Engineer: The target is a pentapeptide repeat-containing protein from Pseudoclavibacter: MSAADRKTLRERWTSAELSSLRTQLSRLSSVVPGPHRLTPSWHDASAGTTDLRELQAGSLGIAIAHLELSNVDASGLVGGLSISKSTLAHCHFDGAKLTAHTRLEGALRACAFTGASIPQASIGPEVSDCTFRDAKLRRLRAIPGTIFSNCAFDGAELSGAEFTNTRFIDCSFTGAKFNAATTFRGCTFVGEAPKFGKATESGTTIEPLAG

The starting nanobody, numbered sequentially along its chain, is: QVQLQESGGGLVQPGGSLRLSCAASGFNFFFYFMYWVRQAPEKGLEWVSTISIFDGDTYYKDSVKGRFTVSRDNAKNTLYLQMNSLKPEDAAQYYCAKPSDSVVVSGPRSVAGLYRGQGTQVTVSS

Co-folded model of the target and the binder:
């Protein structure tokens, strides 16, 4: 996608359009008569995805709470994001540049965060079939007890990340970057454990993949 | 193929109780918020209750709060609705439902875009 294409997508996000999106999300989270879907003004009802590419959400950001979202493309999102008690399936946040303390709390399934910058985020309790390839996840904190299943962290920057009582089932960490502040406390790896390098690890359990 | 099979309906007197069950198959049950909806004669489809996949995260129509309890057993792929203190206005065909595959967004109280089973009849009469 060219720089001119990205500029065109960003220019769609007027303050009125952003306000409309926030209103739609709020109404879907409560008992409100009327339509219950995200429809930016360029929405193609025949498409299989909701196009939120290059969303310029500002520091106020957008909030997704108590919702089930699927097939949303928010690649290139800039600004704040808060996900709580929600299920996201087949949603894309590739190249997103999120503010610190982003919440990714709920069930994330088949979601993509390739090359995203998500500093000081919280994540969990369920993350499956997701990719964080080349993501900048400095000081990521997994909610204790989180399960990551079939997730890719290849090339991810995980300096200062904290994983406590976390399970990693069939996950990949090829080329993941840790530092001395990265911690794995009481974690279980089903399949391969990462090369810990400078990371602090204690109480690690490694189990073979079932059958 | 998605299947939702409701059971447990029947005839009950006002003030009585019934427990509805919904056996789910053909999809990954624990991935979805699950819904109870109902339809009385000559009325539209009405939302009753929703349970998410997160502990303690349940929602009820105001007129059934305190009388109905939704629960799920993910190991058995089964959704339940315990209905106590039944009133004549609760008489309806009750349906178990999940978001259809074509739905992009659903909220806890939505009735639009739900795939539902064939239902089970609840009749309340003296």
């Amino acid at each position: 996608m060219s720089a001119a294409d990205r500029k065109t997508l960003r220019e769609r996000w007027t303050s009125a359009e952003l306000s409309s999106l926030r209103t739609q999300l709020s109404r879907l989270s409560s008992v409100v008569p009327g339509p219950h879907r995200l429809t930016p003004s360029w929405h193609d009802a025949s498409a299989g995805t909701t196009d939120l590419r290059e969303l310029q959400a500002g520091s106020l950001g957008i909030a997704i709470a108590h919702l089930e979202l699927s097939n949303v493309d928010a690649s290139g999102l800039v600004g704040g994001l808060s996900i709580s008690k929600s299920t996201l399936a087949h949603c894309h946040f590739d190249g997103a540049k999120l503010t610190a303390h982003t919440r990714l709390e709920g069930a994330l399934r088949a979601c993509a965060f390739t090359g995203a910058s998500i500093p000081q985020a919280s994540i969990g309790p369920e993350v499956s079939d997701c990719t964080f390839r080349d993501a900048k996840l400095r000081r990521l904190r997994a909610i204790p007890g989180t399960i990551f299943s079939n997730c890719a962290f290849d090339g991810a920057e995980l300096s200062g990340a904290e994983f406590t009582n976390t399970r990693f089932i069939d996950c990949s960490f090829t080329g993941a970057k840790f530092n001395a502040a990265t911690t794995f406390r009481g974690c279980t790896f089903v399949g391969e454990a990462p090369k810990f390098g400078k990371a602090t690890e204690s109480g690690t359990t490694i189990e073979p993949l079932a059958g | 193929q998605v299947q939702l099979q409701e059971s447990g309906g029947g005839l009950v007197q006002p003030g009585g109780s019934l427990r509805l069950s919904c056996a789910a198959s053909g999809f990954n049950f624990f991935f979805y918020f699950m819904y109870w909806v109902r339809q009385a004669p000559e009325k539209g489809l009405e939302w009753v209750s929703t349970i998410s996949i997160f502990d303690g995260d349940t929602y009820y129509k105001d007129s059934v709060k305190g009388r109905f309890t939704v629960s799920r057993d993910n190991a058995k792929n089964t959704l339940y609705l315990q209905m106590n203190s039944l009133k004549p206005e609760d008489a309806a065909q009750y349906y178990c439902a999940k978001p259809s595959d074509s739905v992009v967004v659903s909220g806890p109280r939505s009735v639009a875009g739900l795939y539902r089973g064939q239902g089970t009849q609840v009749t309340v009469s003296s």

Analyst: All structures and effects of sequence changes here are computed predictions, not measurements.

Engineer: How would changing the binder's Phe30 to Arg and Ser106 to Ala affect the interaction?

Analyst: It is predicted to weaken it, so the starting design remains the parent, the best so far. Phe30 in CDR1 only grazes target Arg109, while Ser106 in CDR3 hydrogen-bonds to target Glu68 through backbone and side chain. The variant has no reliable pose. An arginine near target Arg109 might be repelled, but the two changes cannot be judged separately.

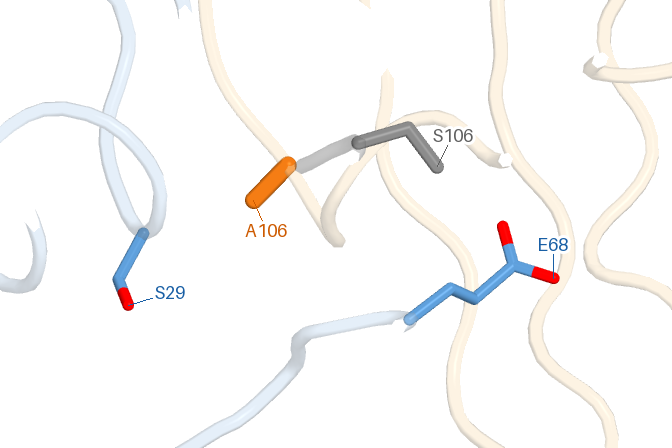
Ser106 to Ala, overlaid on the parent's pose near target Ser29 and Glu68, with the old side chain gray, the new one orange and target residues blue. These views use one predicted model apiece and draw its polar contacts as dashes; the text follows the consensus of the predictions, so the two can differ.

Engineer: How does Val105 to Tyr compare with the parent?

Analyst: It probably underperforms. This CDR3 valine nestles against target Leu28, Leu38 and Leu69, and with tyrosine the binder cannot be placed confidently. The leucine cluster seems to suit a compact hydrophobic group better than a large ring with a polar tip.

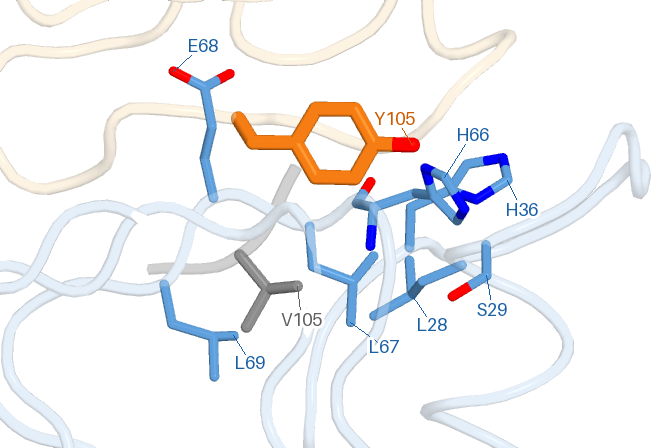
Val105 to Tyr, overlaid on the parent's pose near target Leu28, His36, Leu67 and Leu69.

Engineer: Does Pro99 to Lys make this a weaker binder?

Analyst: No, a stronger one in the prediction, and it becomes the parent. Proline in CDR3 hardly reaches target Glu68, whereas lysine rests against it. Longer reach, opposite charge or a freer backbone could each help. Binder Phe31 gains contact with target Ala107, and binder Phe33 with target Thr87, although their backbone hydrogen bonds to the target disappear, as does the side-chain bond from binder Ser106.

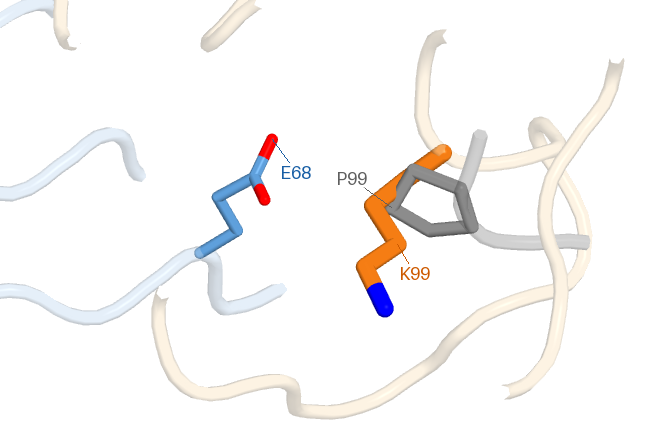
Pro99 to Lys beside target Glu68.

Engineer: Characterise the effect of Phe33 to Asn, Ile53 to Tyr and Phe54 to Trp.

Analyst: Very unfavourable: predicted binding suffers greatly. Phe33 in CDR1 lies against target His66, Glu68 and Thr87. In CDR2, Ile53 meets target Thr87 and Ala107, and Phe54 covers target Lys85, Ser86, Gly106 and Pro125. No dependable pose remains. Removing one ring while enlarging two other side chains plausibly spoils the fit, though no single change can be blamed.

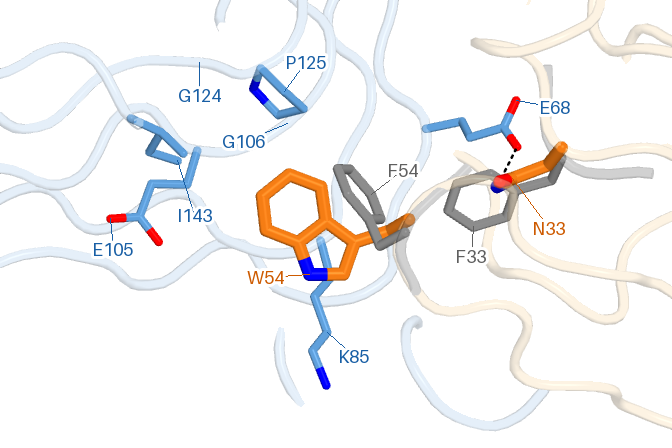
Phe54 to Trp and Phe33 to Asn, with target Glu68, Lys85, Gly106 and Pro125.

Engineer: Does the nanobody bind better with Gly107 to Ile?

Analyst: No, it is predicted to bind far worse. This CDR3 glycine brushes target Leu28, His66 and Leu67, and the variant finds no convincing pose. Light contact need not mean spare room: the loop may run too close to the target for a branched side chain, or need glycine's flexibility.

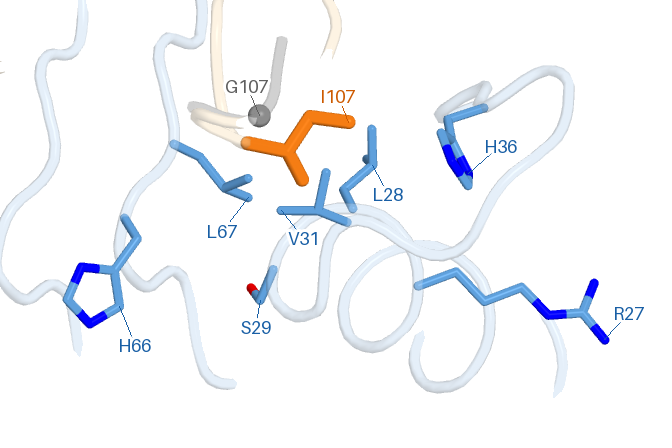
Gly107 to Ile, overlaid on the parent's pose near target Leu28, His66 and Leu67.

Engineer: Is a variant with Val103 to Ser, Val105 to Ala and Ser106 to Ala expected to keep, gain or lose binding?

Analyst: It is likely to lose a great deal. In the parent's CDR3, the backbones of Val103 and Ser106 bond to target Ser70 and Glu68 respectively, while Val105 sits among the target's leucines. The variant's placement is uncertain. Backbone bonds can survive substitution, so the loss may reflect reduced hydrophobic packing, or the removal of valines that favour an extended strand.

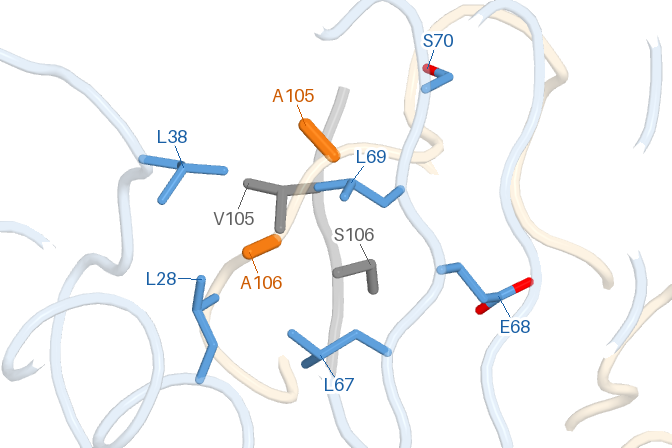
Val105 to Ala and Ser106 to Ala, overlaid on the parent's pose near target Leu28, Leu38, Glu68 and Leu69.

Engineer: How would Gly107 to Arg change the interaction?

Analyst: It is expected to weaken it severely. Glycine's glancing contacts with target Leu28, His66 and Leu67 give way to an unsettled pose. A flexible, charged side chain fails here as the hydrophobic one does, which suggests that the obstacle is size or backbone shape.

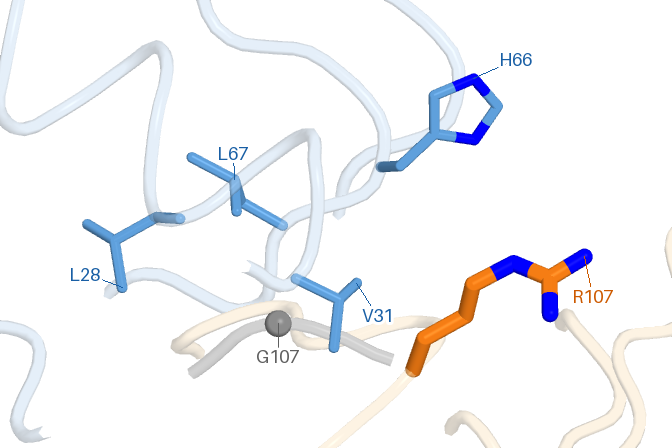
Gly107 to Arg, overlaid on the parent's pose near target Leu28, Val31, His66 and Leu67.

Engineer: Evaluate Lys99 to Leu, Ser106 to Ala and Arg109 to Gly against the parent.

Analyst: This variant probably outperforms it by a wide margin, and all three CDR3 changes carry forward. Leu99 still leans on target Glu68, and Ala106 keeps the backbone bond to it. Binder Arg109 lies against target Val31, whereas glycine only skims target Ser30 and Val31.

The binder's framework Trp47 and CDR2 Tyr59 now reach that valine, and binder Phe33 regains its backbone bond to target Glu68. Removing the long arginine may let the aromatic rings close in, but this step does not isolate its contribution.

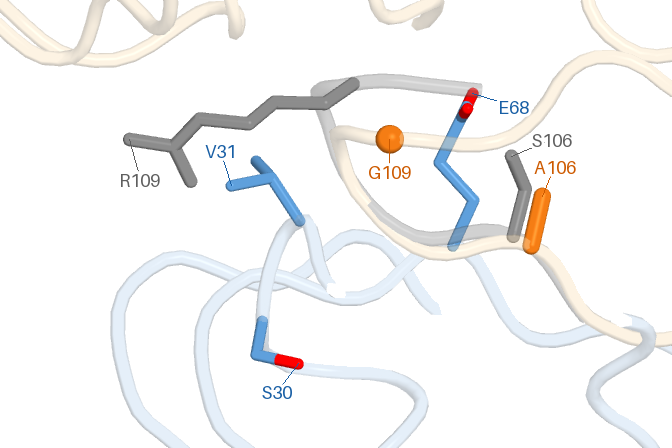
Ser106 to Ala and Arg109 to Gly, with target Ser30, Val31 and Glu68.

Engineer: Do Phe54 to Gly and Gly107 to Arg make it a weaker binder?

Analyst: Yes, much weaker by prediction, with no trustworthy pose. The changes remove the CDR2 ring covering target Lys85, Ser86 and Gly106 and add bulk near target Leu28, His66 and Leu67. Arginine at binder position 107 is already damaging alone, so the cost of losing the ring is unclear.

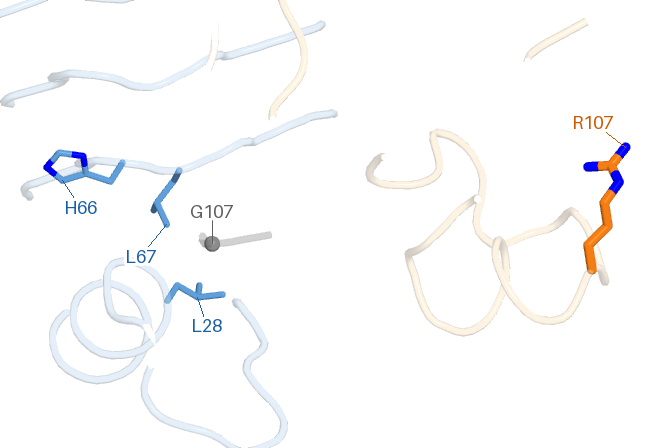
Gly107 to Arg, overlaid on the parent's pose near target Leu28, His66 and Leu67.

Engineer: What is the effect of Phe33 to Ser with Pro108 to Leu?

Analyst: Strongly unfavourable: modelled binding falls sharply. Binder Phe33 spans target His66, Leu67, Glu68 and Thr87, and Pro108 in CDR3 sits against target Ser29, Val31 and His66. The variant cannot be positioned reliably. Serine lacks the ring's broad surface and leucine lacks proline's rigidity, and either loss could matter.

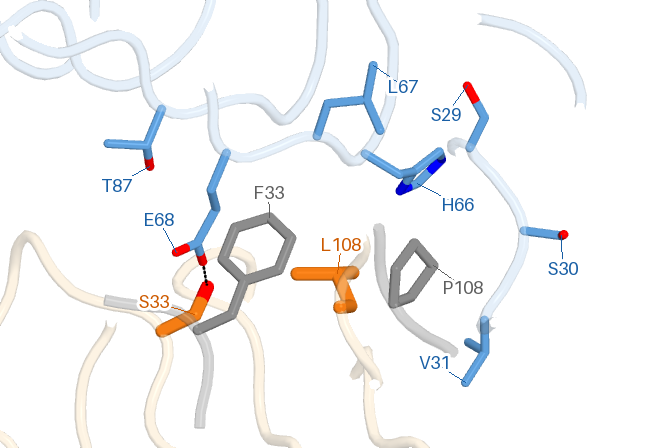
Phe33 to Ser and Pro108 to Leu, with target Ser29, Val31, His66, Glu68 and Thr87.

Engineer: Does it bind better with Gly107 to Arg and Gly109 to Arg?

Analyst: No, far worse in the prediction. Both CDR3 glycines make only faint contact, Gly107 around target Leu28 and His66, and Gly109 at target Ser30 and Val31. With two arginines, no clear pose emerges. Earlier parents accommodate arginine at binder position 109, making position 107 the likelier source of trouble.

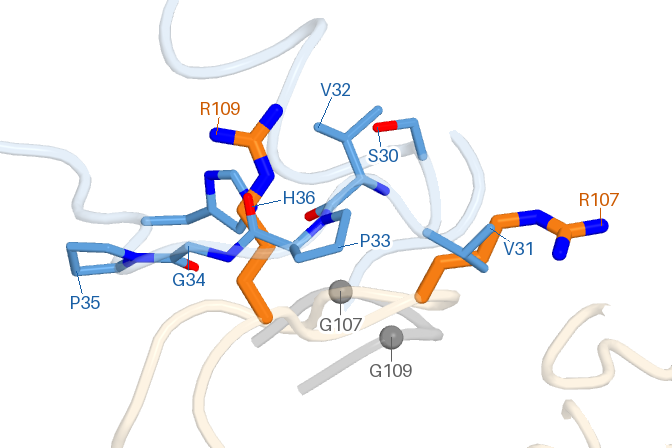
Gly107 to Arg and Gly109 to Arg, overlaid on the parent's pose along target Ser30 through His36.

Engineer: Should Phe30 to Asn with Phe54 to Ile keep, gain or lose binding?

Analyst: It is likely to lose binding. In this parent, Phe30 rests on target Glu126, while asparagine only grazes that residue and target Ala107. Binder Ile54 gives up the ring's contacts with target Lys85, Ser86 and Gly106, and scarcely reaches target Pro125. Binder Phe31 picks up target Leu108, Glu126 and Ser128, apparently too little to replace two aromatic surfaces.

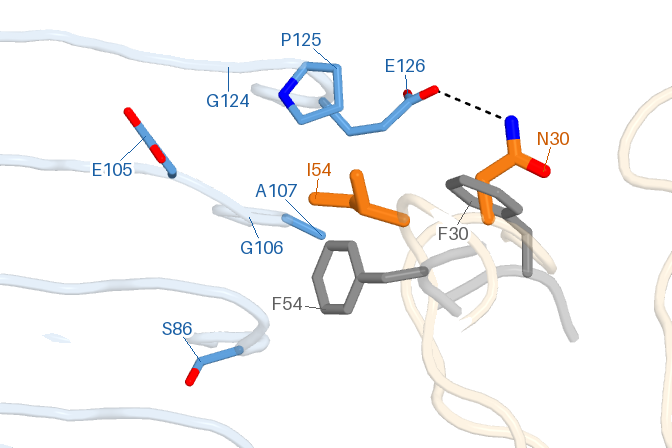
Phe54 to Ile and Phe30 to Asn, with target Ser86, Gly106, Ala107, Pro125 and Glu126.

Engineer: How would Ile53 to Ser, Leu99 to Pro and Val105 to Asn alter the interaction?

Analyst: They are predicted to weaken it greatly. Binder Ile53 touches target Thr87, binder Leu99 meets target Glu68, and binder Val105 fits against target Leu28, Arg37, Leu38 and Leu69. The variant has no credible pose. All three changes reduce nonpolar surface, and burying an amide among leucines is probably costly, though their shares are unknown.

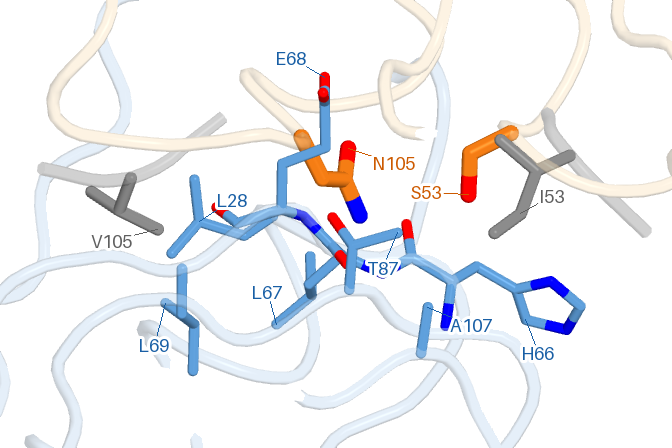
Val105 to Asn and Ile53 to Ser, overlaid on the parent's pose near target Leu28, Leu69, Thr87 and Ala107.

Engineer: How does Asp57 to Trp fare against the parent?

Analyst: It probably underperforms badly. The CDR2 aspartate lies at the fringe of target His66 and Lys85. Tryptophan settles onto that lysine, while binder Phe54 loses target Lys85 and Ser86. New contacts from binder Ile53 and Phe54, to target Ala107 and Pro125 respectively, do not compensate. The indole may displace Phe54, and a useful negative charge near the lysine may also be lost.

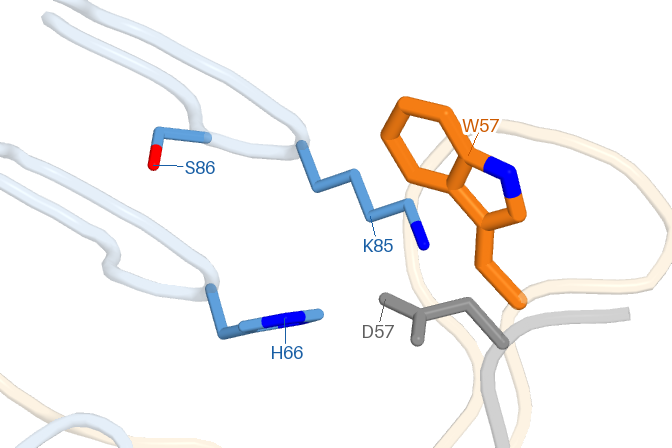
Asp57 to Trp beside target His66, Lys85 and Ser86.

Engineer: Does Tyr35 to Gln weaken the binder?

Analyst: Yes, it is predicted to be weaker. This CDR1 tyrosine hydrogen-bonds to target Glu68, whereas glutamine makes no lasting target contact. Binder Pro108 also loses touch with target Val31. Glutamine can donate hydrogen bonds, but is probably too short and mobile to supply this one.

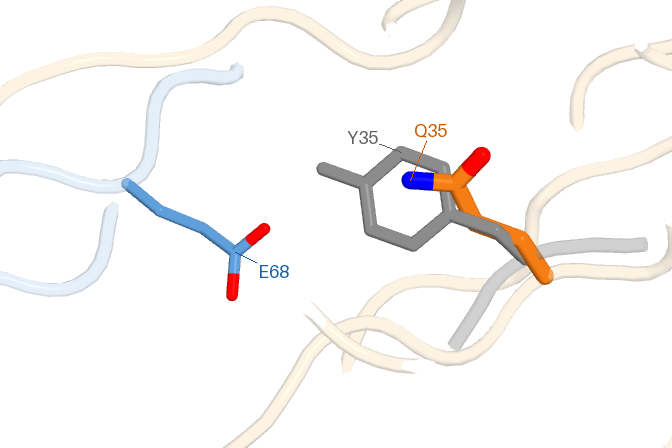
Tyr35 to Gln beside target Glu68.

Engineer: Characterise the effect of Phe30 to Trp with Leu99 to Lys.

Analyst: Highly favourable: predicted binding improves greatly, and this becomes the parent. Trp30 lies on target Glu126 as phenylalanine does, but offers a broader ring. Lys99 keeps the packing against target Glu68 and adds a hydrogen bond to target Ser70. Its hydrocarbon stem and charged tip seem well matched to this acidic, polar patch, although either change could drive the gain.

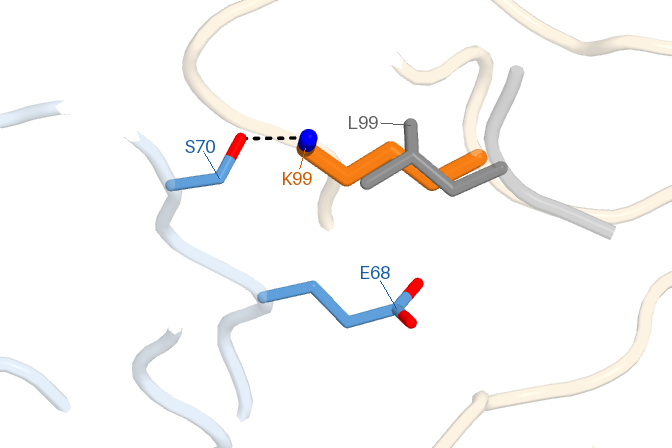
Leu99 to Lys with target Glu68 and Ser70.

Engineer: Does the nanobody bind better with Gly109 to Ile?

Analyst: No, it is expected to bind far worse. The glycine passes lightly over the target loop at Ser30, Val31 and Pro33, and isoleucine leaves the pose in doubt. Since arginine permits a pose in earlier parents, the difficulty may be branching so close to the binder's backbone.

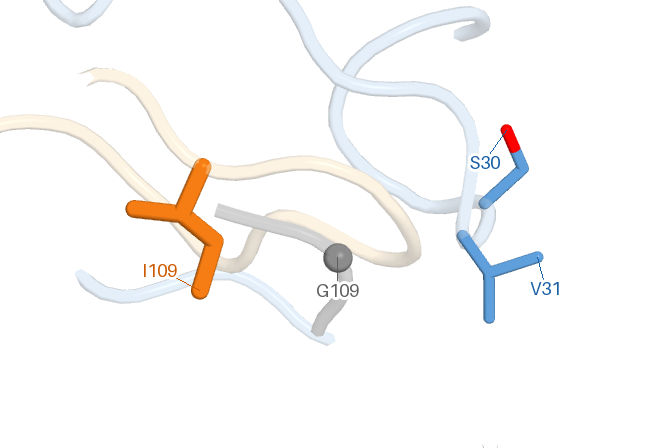
Gly109 to Ile, overlaid on the parent's pose near target Ser30 and Val31.

Engineer: Which design ranks best overall?

Analyst: The one differing from the start by Phe30 to Trp, Pro99 to Lys, Ser106 to Ala and Arg109 to Gly. It has a confidently modelled interface and is predicted to bind far better than the start. Its sequence is: QVQLQESGGGLVQPGGSLRLSCAASGFNFWFYFMYWVRQAPEKGLEWVSTISIFDGDTYYKDSVKGRFTVSRDNAKNTLYLQMNSLKPEDAAQYYCAKKSDSVVVAGPGSVAGLYRGQGTQVTVSS

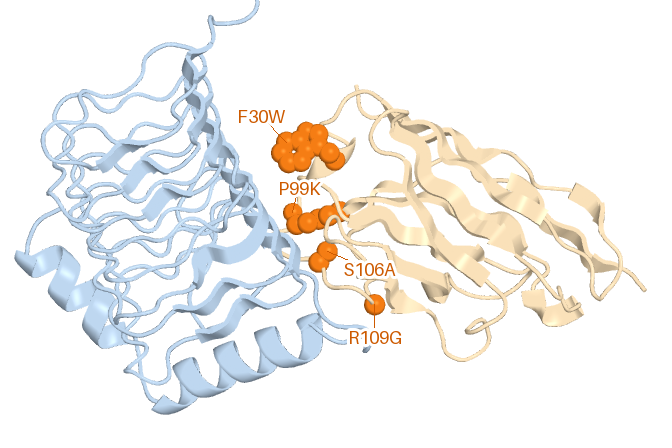
The whole final complex, with the target pale blue, the binder pale orange and side chains that differ from the start as orange spheres.

Engineer: What does this target want from a binder?

Analyst: The predictions favour a CDR3 whose residues 103 to 106 make backbone hydrogen bonds with target Ser70, Glu68 and His36, with a compact hydrophobic Val105 among the target's leucines. Around target Glu68, they favour the binder's Phe33 for packing, Tyr35 as a hydrogen-bond donor and Lys99, which also reaches target Ser70.

Aromatic binder residues carry much of the remaining interface: Trp30 on target Glu126, Phe31 around target Ala107, Phe54 over target Lys85 and Ser86, and Trp47 and Tyr59 at target Val31. Binder Ile53 and Pro108 add smaller nonpolar contacts. Support for these comes only from modelled contacts or combined changes.

The single changes give the clearest predicted warnings. In the binder, avoid replacing Gly107 with a bulky residue, putting a branched side chain at 109, adding large rings at 57 or 105, or shortening the donor at 35.